# Nanobody replacements against a Streptosporangiaceae acyl carrier protein

Target, acyl carrier protein from Streptosporangiaceae: MAEARPTKEDIRREVLEYLAEFTRTPQVLDAPHDVLLSDCGLDSFATFEFVLGLEPRFGIVIDDKHFNARLLRSVDGVVEMVATVHGQAGSGPDRPEPRG

Starting nanobody (both chains are numbered sequentially): QVQLQESGGGLVQAGGSLRLSCAASGTIFSLIAMGWYRQAPGKQREWVAGISPNGLTMYADFVKGRFTISRDNAKNTVFLQMNSLKPEDTAVYYCNRVTREALLGLVPWGKGTQVTVSS

Predicted complex (target, then binder):
């Protein structure tokens, strides 16, 4: 089986699961794809905290060149950002695989 | 033991600028997300801005566009450039890690630096 990059659908599922855990709100799993993070209860601090937690979950490094405030307003935007960073992982900087 | 020393505050007229600095010691600064918080008299401490080890930044809605957070990992220092200051920005400003515990006041804090914006 392919151990290649996750699909956008796989990324979306993981993002929603993490968001449901982060907010302690299981109803997030059934939200529309364009749901805003603020509608899930995240203020700017919680959004930053949430984004920082994406790195260990997906084994990625997020910096200013990937950041877009408009993208980070919604679940779809977060998924797009993660998919973009993941798509660059095989050609990006060499780093040890994270374990936690 | 983390030691935090804020500086750069002062009295400034509305529309003016200040640059705050925060020196951190006793931790591996380059590995942690750092942030600025503020507390006005009679109000709860609130988050202002944060910066990840890799330079990812985020700001509270009220300050986006006027303030810029940055860091110098070689000097273990985080900065807050504040432009277009308003009287509502008057507060003691603190730096700390970006964690829920810090937001809730459950960690050691520095003395902060007073910013006073006159109308």
């Amino acid at each position: 089986m392919a151990e290649a990059r996750p699909t956008k659908e796989d990324i979306r599922r993981e993002v929603l699961e993490y968001l449901a855990e982060f907010t302690r709100t299981p109803q997030v799993l059934d939200a529309p794809h364009d749901v805003l993070l603020s509608d899930c209860g995240l203020d700017s601090f919680a959004t930053f905290e949430f984004v920082l937690g994406l790195e260990p979950r997906f084994g990625i490094v997020i910096d200013d060149k990937h950041f877009n405030a408009r993208l980070l307003r919604s679940v779809d935007g977060v998924v797009e950002m993660v998919a973009t960073v993941h798509g660059q992982a095989g050609s990006g900087p060499d780093r040890p695989e994270p374990r936690g | 033991q983390v030691q935090l020393q804020e500086s750069g505050g002062g009295l400034v007229q509305a529309g003016g600028s200040l640059r705050l600095s925060c020196a951190a010691s006793g931790t591996i600064f380059s590995l942690i997300a750092m942030g600025w918080y503020r507390q006005a008299p009679g109000k709860q401490r609130e988050w202002v801005a944060g910066i990840s080890p890799n330079g990812l930044t985020m700001y509270a809605d009220f300050v986006k566009g006027r303030f810029t957070i940055s860091r110098d990992n070689a000097k273990n220092t985080v900065f807050l450039q504040m432009n277009s200051l308003k009287p509502e920005d008057t507060a003691v400003y603190y730096c700390n890690r970006v964690t829920r515990e810090a937001l809730l006041g459950l960690v050691p804090w520095g003395k902060g630096t007073q910013v006073t914006v006159s109308s």

All structures and all gains, losses and neutral effects reported here were computed, not measured.

## 1. A33L/V98R

The A33L/V98R mutant was predicted to be a far worse binder than the template, at this point the starting nanobody. Ala33 in CDR1 had grazed target Leu52, and Val98 in CDR3 had rested against target Phe45 and Phe48. The mutant could not be placed reliably. Extra bulk at 33, a charge against the aromatic rings, or both may have been responsible.

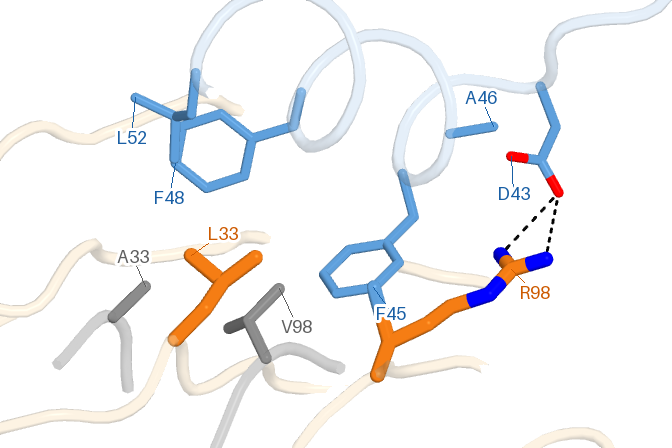
V98R and A33L near target Phe45, Phe48 and Leu52, with old side chains gray, new ones orange and target residues blue. Dashes in these pictures mark polar contacts in a single prediction; only those that persist from model to model count as bonds in the text.

## 2. S52R/G55N/L56D/Y59F

The binder with S52R/G55N/L56D/Y59F was predicted to underperform the template by a wide margin. Of these CDR2 residues, only Leu56 had made substantial contact, with target Phe48, Ile62 and Phe67. No dependable complex emerged. A carboxylate is costly to bury in such a nonpolar patch, making Asp56 a suspect, although the other replacements could have contributed.

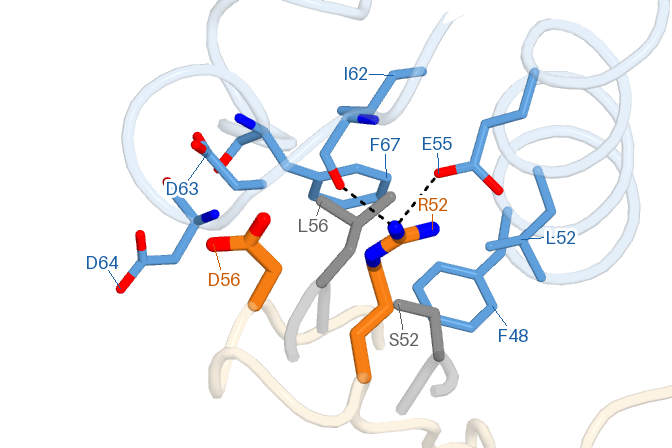
L56D and S52R beside target Phe48, Leu52, Ile62 and Phe67.

## 3. A33L/L103I

Edited by A33L/L103I, the nanobody was expected to bind much less strongly. Leu103 in CDR3 had leaned on target Phe45, and the mutant's position on the target was uncertain. Leu33 had now appeared in two such mutants, suggesting little room near target Leu52, though it was never tested alone.

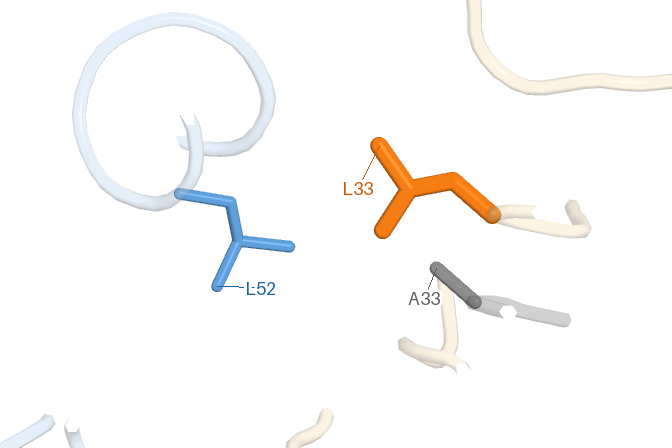
A33L beside target Leu52.

## 4. L56W/V98M

Modelled binding after L56W/V98M moved upward relative to the template. Trp56 kept the leucine's contacts with target Phe48, Ile62 and Phe67, reached Val51 and Leu52 as well, and formed a hydrogen bond to the Ile62 backbone. An indole offers both a broad nonpolar face and an NH donor, which probably suited this patch. Met98 stayed against target Phe45 and Phe48.

Elsewhere, binder Ala33 gained contact with target Phe48 while framework Trp47 lost it, framework Tyr37 met target Phe45, and binder Asn54 hydrogen-bonded to target Glu55. Both replacements were carried into the new template.

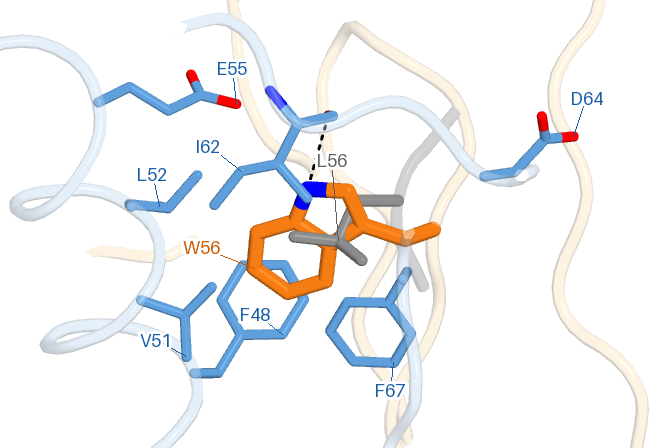
L56W among target Phe48, Val51, Leu52, Ile62 and Phe67.

## 5. G55P/E101R

The G55P/E101R mutant came out about level with the template in predicted binding. Pro55 in CDR2 only brushed target Asp63 and Asp64, much as the glycine had brushed Asp64. Position 101 in CDR3 had no lasting contact with either side chain, and binder Trp56 lost its hydrogen bond to the target backbone. The template was retained.

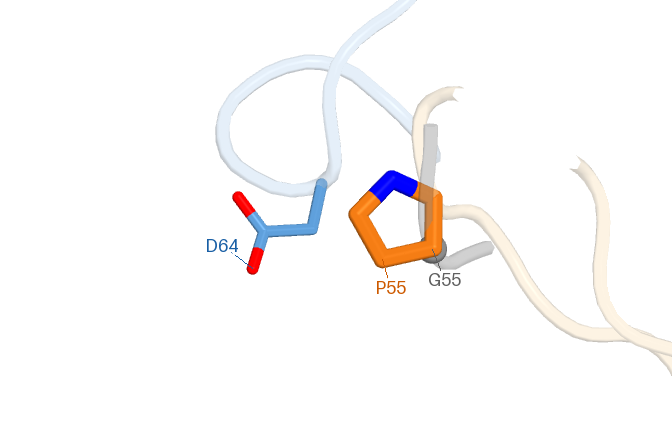
G55P beside target Asp64.

## 6. A33R/N54W/G55H/R100S

Against this target, the A33R/N54W/G55H/R100S mutant was a far worse predicted binder than the template. Ala33 had fitted against target Phe48 and Leu52, Asn54 had hydrogen-bonded to target Glu55, and Arg100 in CDR3 had formed a salt bridge with target Glu49. No reliable binding mode was found. Crowding at 33 and the loss of polar partners were both plausible causes.

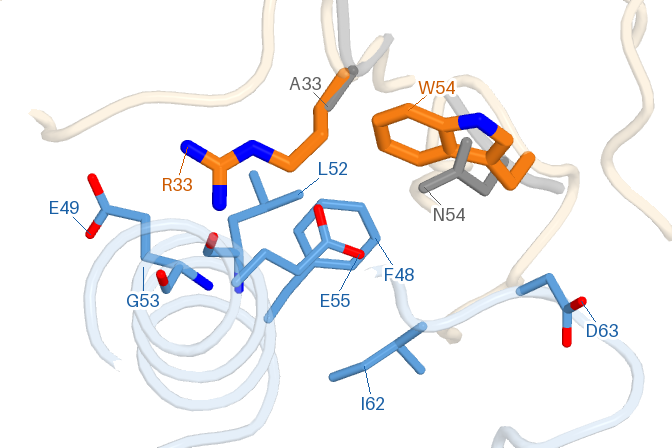
N54W and A33R, superimposed on the template complex near target Phe48, Leu52, Glu55 and Asp63.

## 7. W56R/T57I

The binder with W56R/T57I fell far short of the template in the prediction. It gave up the indole that had spanned the target's patch from Phe48 to Phe67, along with CDR2 Thr57, which had only skimmed target Phe67. Its placement was unresolved. As with aspartate earlier, a charged residue at 56 probably suited this surface poorly, but Ile57 may also have mattered.

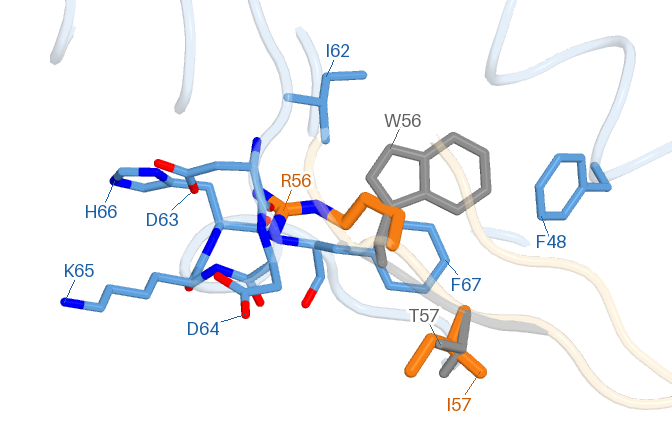
W56R and T57I, superimposed on the template complex near target Phe48, Ile62, Asp64 and Phe67.

## 8. I28T/N54R/G55P/G105S

With I28T/N54R/G55P/G105S, the nanobody was expected to bind more strongly. Where Asn54 had hydrogen-bonded to target Glu55 and touched Asp63, Arg54 made a salt bridge with Glu55 and lay against target Val61. A long cationic side chain fits this acidic edge of the site, so it was the likeliest contributor, though it was not isolated. Pro55 remained marginal, and positions 28 in CDR1 and 105 in CDR3 had no persistent contacts before or after. All four replacements entered the template.

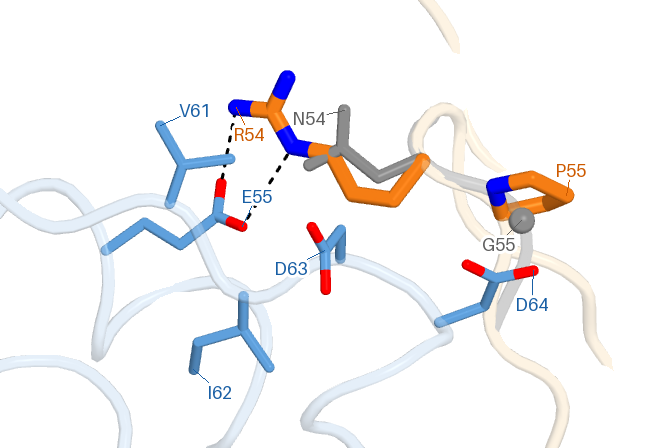
N54R and G55P near target Glu55, Val61, Asp63 and Asp64.

## 9. G50T/T57I

Computed binding after G50T/T57I moved sharply downward. Gly50 in CDR2 had sat just within reach of target Phe48, and the mutant yielded no trustworthy complex. A side chain at 50 may have taken space that the target's ring needed, although Ile57 was again present.

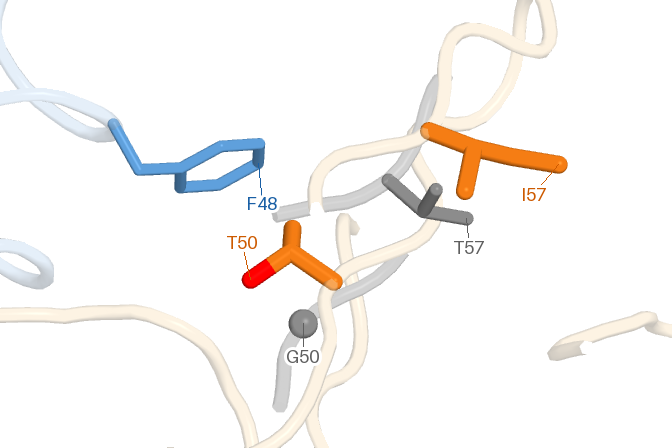
G50T and T57I with target Phe48.

## 10. I51F/T57I

The verdict on I51F/T57I was much weaker predicted binding. Residue 51 in CDR2 still only grazed target Phe48, and residue 57 only grazed target Phe67, so the contacts did not explain the drop. Every mutant containing Ile57 had fared badly, but always alongside another replacement.

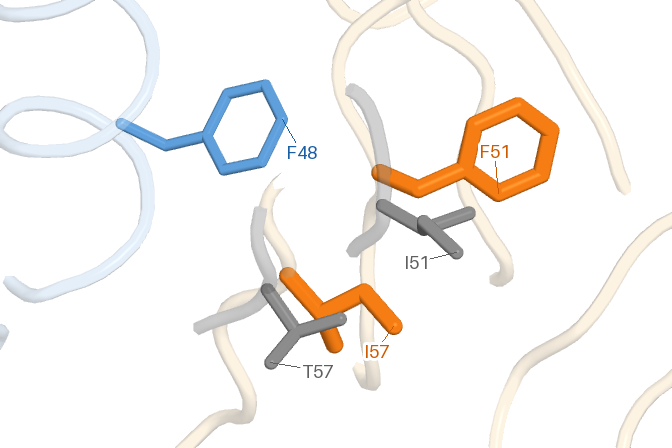
I51F and T57I with target Phe48.

## 11. R54G/W56L

The R54G/W56L mutant was modelled as a worse binder than the template. Gly54 could not keep the salt bridge to target Glu55. Leu56 touched target Phe48, Ile62 and Asp63, but lost Val51, Leu52, Phe67 and the backbone hydrogen bond. Binder Ala33 and Met58 also lost their contacts with target Phe48 and Phe67, respectively. New hydrogen bonds from binder Pro55 and Thr57 to target Asp64 apparently did not make up for the two large side chains.

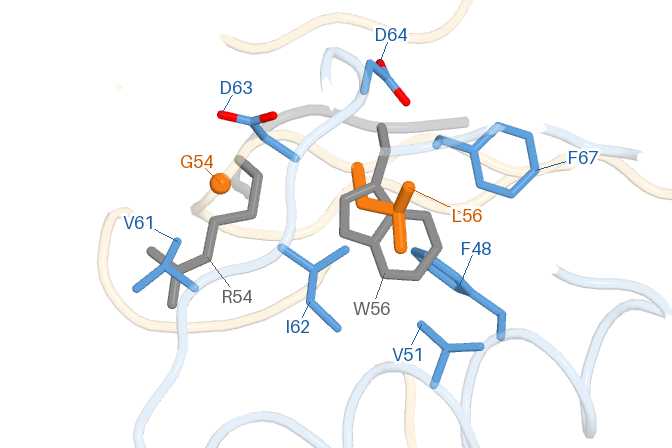
W56L and R54G near target Phe48, Val51, Val61, Ile62 and Phe67.

## 12. G50S/L103K

The binder with G50S/L103K was computed to trail the template badly. Ser50 pressed more closely on target Phe48 than the glycine had, and binder Met58 reached target Ser44. However, Lys103 lost the leucine's contact with target Phe45, and binder Arg100 lost its salt bridge to target Glu49. The CDR3 losses could account for the result, as could crowding at 50.

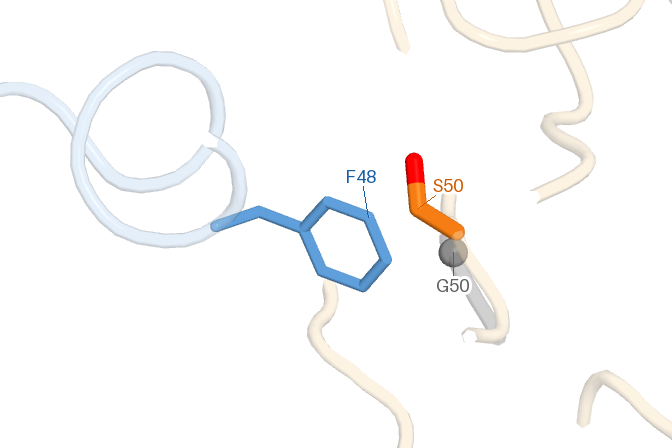
G50S beside target Phe48.

## 13. E101R/A102G

Once edited by E101R/A102G, the nanobody was predicted to bind more strongly. Glu101 had made no stable contact, whereas Arg101 lay against target Phe22, hydrogen-bonded to its backbone and formed a salt bridge with target Glu49. Binder Arg100 gave up that bridge and settled against target Leu52. In the framework, Trp47 regained target Phe48 and Asp61 hydrogen-bonded to target Ser44.

Position 102 stayed out of contact. Because Arg101 had not engaged in mutant 5, the flexibility of Gly102 or the intervening template changes may have helped it reach. This mutant became the template.

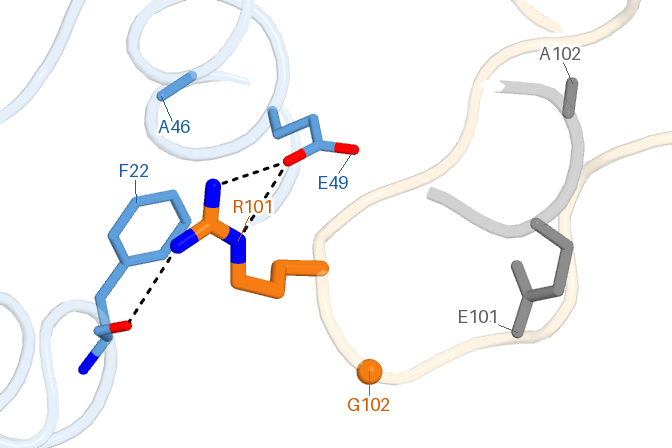
E101R and A102G, with both binders superimposed near target Phe22, Ala46 and Glu49.

## 14. S52N/R100K

Predicted binding after S52N/R100K dropped far below that of the template. Ser52 had lightly touched target Phe48 and Leu52, while Arg100 had stretched along target Leu52, Gly53 and Pro56. The mutant could not be positioned with confidence. Lysine preserved the charge, so arginine's shape may have mattered, or the larger Asn52 may have crowded the interface.

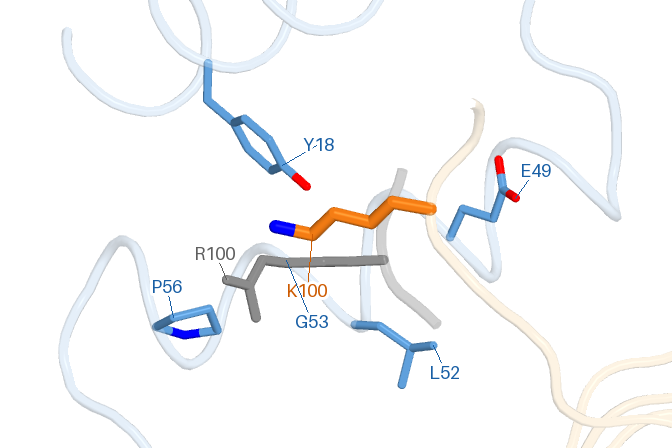
R100K, superimposed on the template complex near target Glu49, Leu52, Gly53 and Pro56.

## 15. T57V/L106D

For T57V/L106D, the prediction was binding about equal to the template's. Val57, close to threonine in size and shape, kept the faint contact with target Phe67. Position 106 in CDR3 remained off the interface, which probably let it accept a charge. Binder Arg100 slipped away from target Pro56. Neither replacement was carried forward.

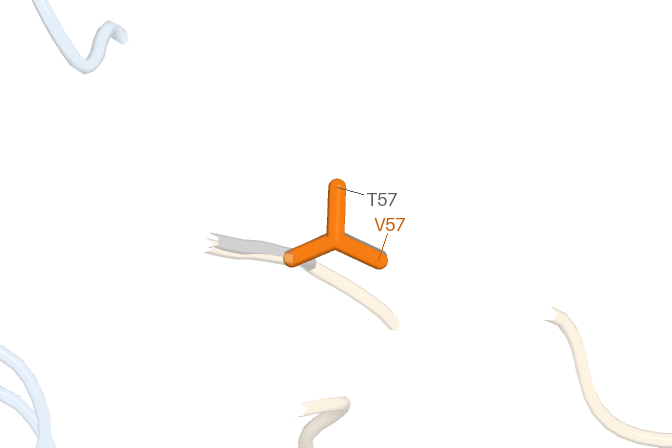
T57V, with no target residue close enough to be drawn.

## 16. R54G/R101N

The R54G/R101N mutant was a far poorer predicted binder than the template. Gly54 lost the salt bridge to target Glu55, and Asn101 only brushed target Phe22 and Glu49, with neither the bridge nor the backbone hydrogen bond. The result suggested that the two arginines together anchored the binder to the target's acidic residues, though their shares could not be separated.

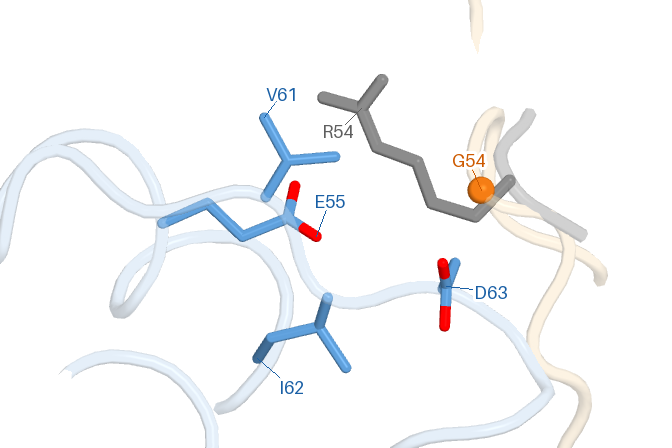
R54G near target Glu55, Val61, Ile62 and Asp63.

## 17. R54Y/T57Y

The binder with R54Y/T57Y was expected to underperform the template greatly. Tyr54 still reached target Glu55, but through a hydrogen bond in place of the salt bridge, and Tyr57 only skimmed target Phe48 and Phe67. CDR3 contacts also shifted: Arg101 gained a salt bridge to target Asp43 and, like Leu104, met target Phe45, while Arg100 left target Leu52, Gly53 and Pro56. The lost charge or the added bulk may have unsettled the fit.

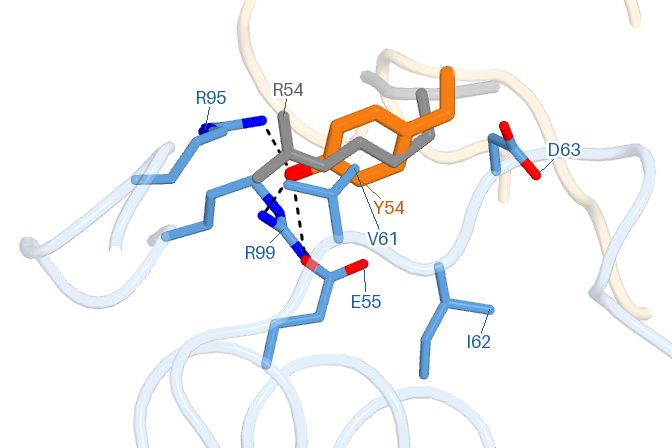
R54Y near target Glu55, Val61, Ile62 and Asp63.

## 18. I51F/T57V/R100Y/R101K

Carrying I51F/T57V/R100Y/R101K, the nanobody was predicted to bind far less strongly. Tyr100 preserved the contacts with target Leu52, Gly53 and Pro56, and positions 51 and 57 stayed peripheral. Lys101, however, lost target Phe22 and the salt bridge, merely grazing Glu49. Positive charge alone therefore seemed insufficient at 101, although Phe51, also present in mutant 10, could have shared the blame.

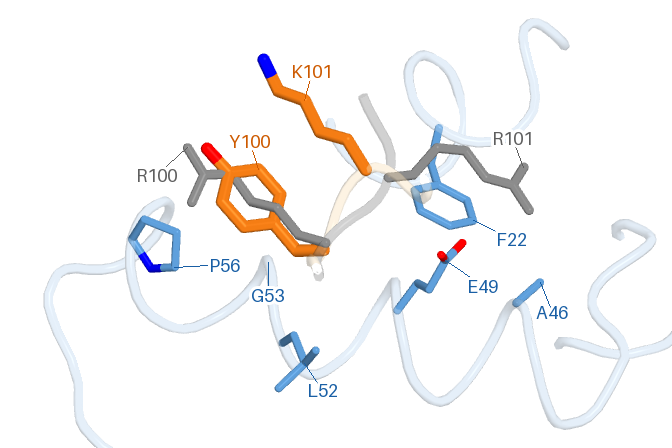
R100Y and R101K near target Phe22, Glu49, Leu52, Gly53 and Pro56.

## 19. G50I/I51H/W56V/R101L

Modelled binding after G50I/I51H/W56V/R101L moved steeply downward. The replacements added bulk near target Phe48, shrank the side chain covering the target's nonpolar patch, and removed the arginine paired with target Glu49. No credible complex was obtained, and no single cause could be assigned.

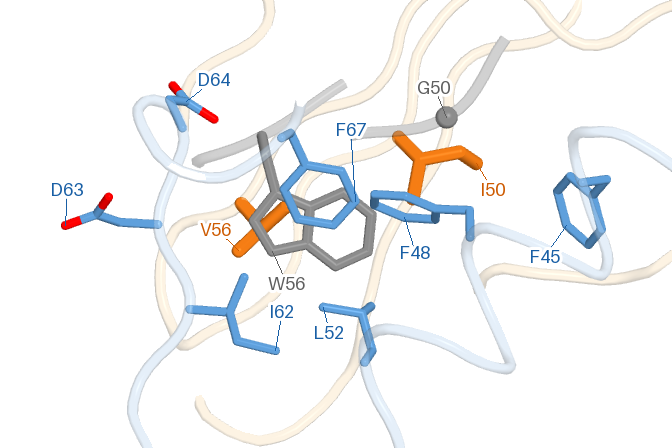
W56V and G50I near target Phe45, Phe48, Leu52, Ile62 and Phe67.

## Best design and what the target favored

The best design was mutant 13, which carried I28T/N54R/G55P/L56W/V98M/E101R/A102G/G105S. It had a confidently modelled interface and was predicted to bind far better than the starting nanobody.

Final sequence: QVQLQESGGGLVQAGGSLRLSCAASGTTFSLIAMGWYRQAPGKQREWVAGISPRPWTMYADFVKGRFTISRDNAKNTVFLQMNSLKPEDTAVYYCNRMTRRGLLSLVPWGKGTQVTVSS

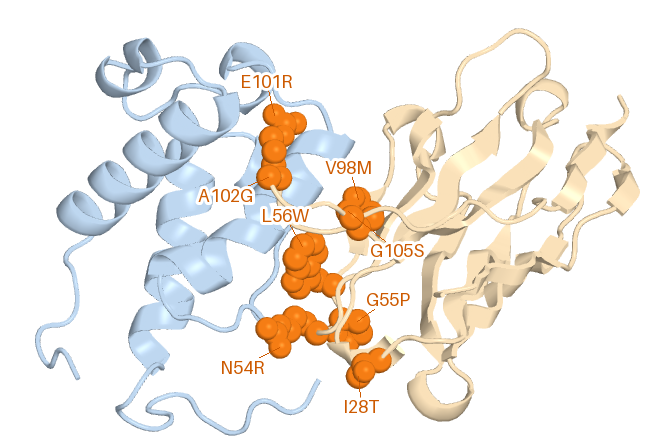
The whole final complex, with the target pale blue, the binder pale orange and side chains that differ from the start as orange spheres.

The predictions favored a nonpolar core against the target's aromatic residues. Binder Trp56 covered target Phe48, Val51, Leu52, Ile62 and Phe67 while hydrogen-bonding to the Ile62 backbone. Binder Met98, Trp47 and Tyr37 surrounded target Phe45, and binder Met58 lay against target Thr47, Phe48, Phe67 and Leu72.

Around that core they favored arginines: at 54 for target Glu55, and at 101, followed by glycine, for target Glu49 and Phe22. Binder Arg100 supplied surface contact along target Leu52, Gly53 and Pro56, and framework Asp61 added a hydrogen bond to target Ser44.

The predictions disfavored mutants that enlarged binder Ala33, Gly50, Ile51 or Ser52, put a charge at 56, 98 or 103, went larger than valine at 57, or replaced any of the three arginines, even with lysine at 100 or 101. Every replacement was tested in combination, so these preferences remained inferences.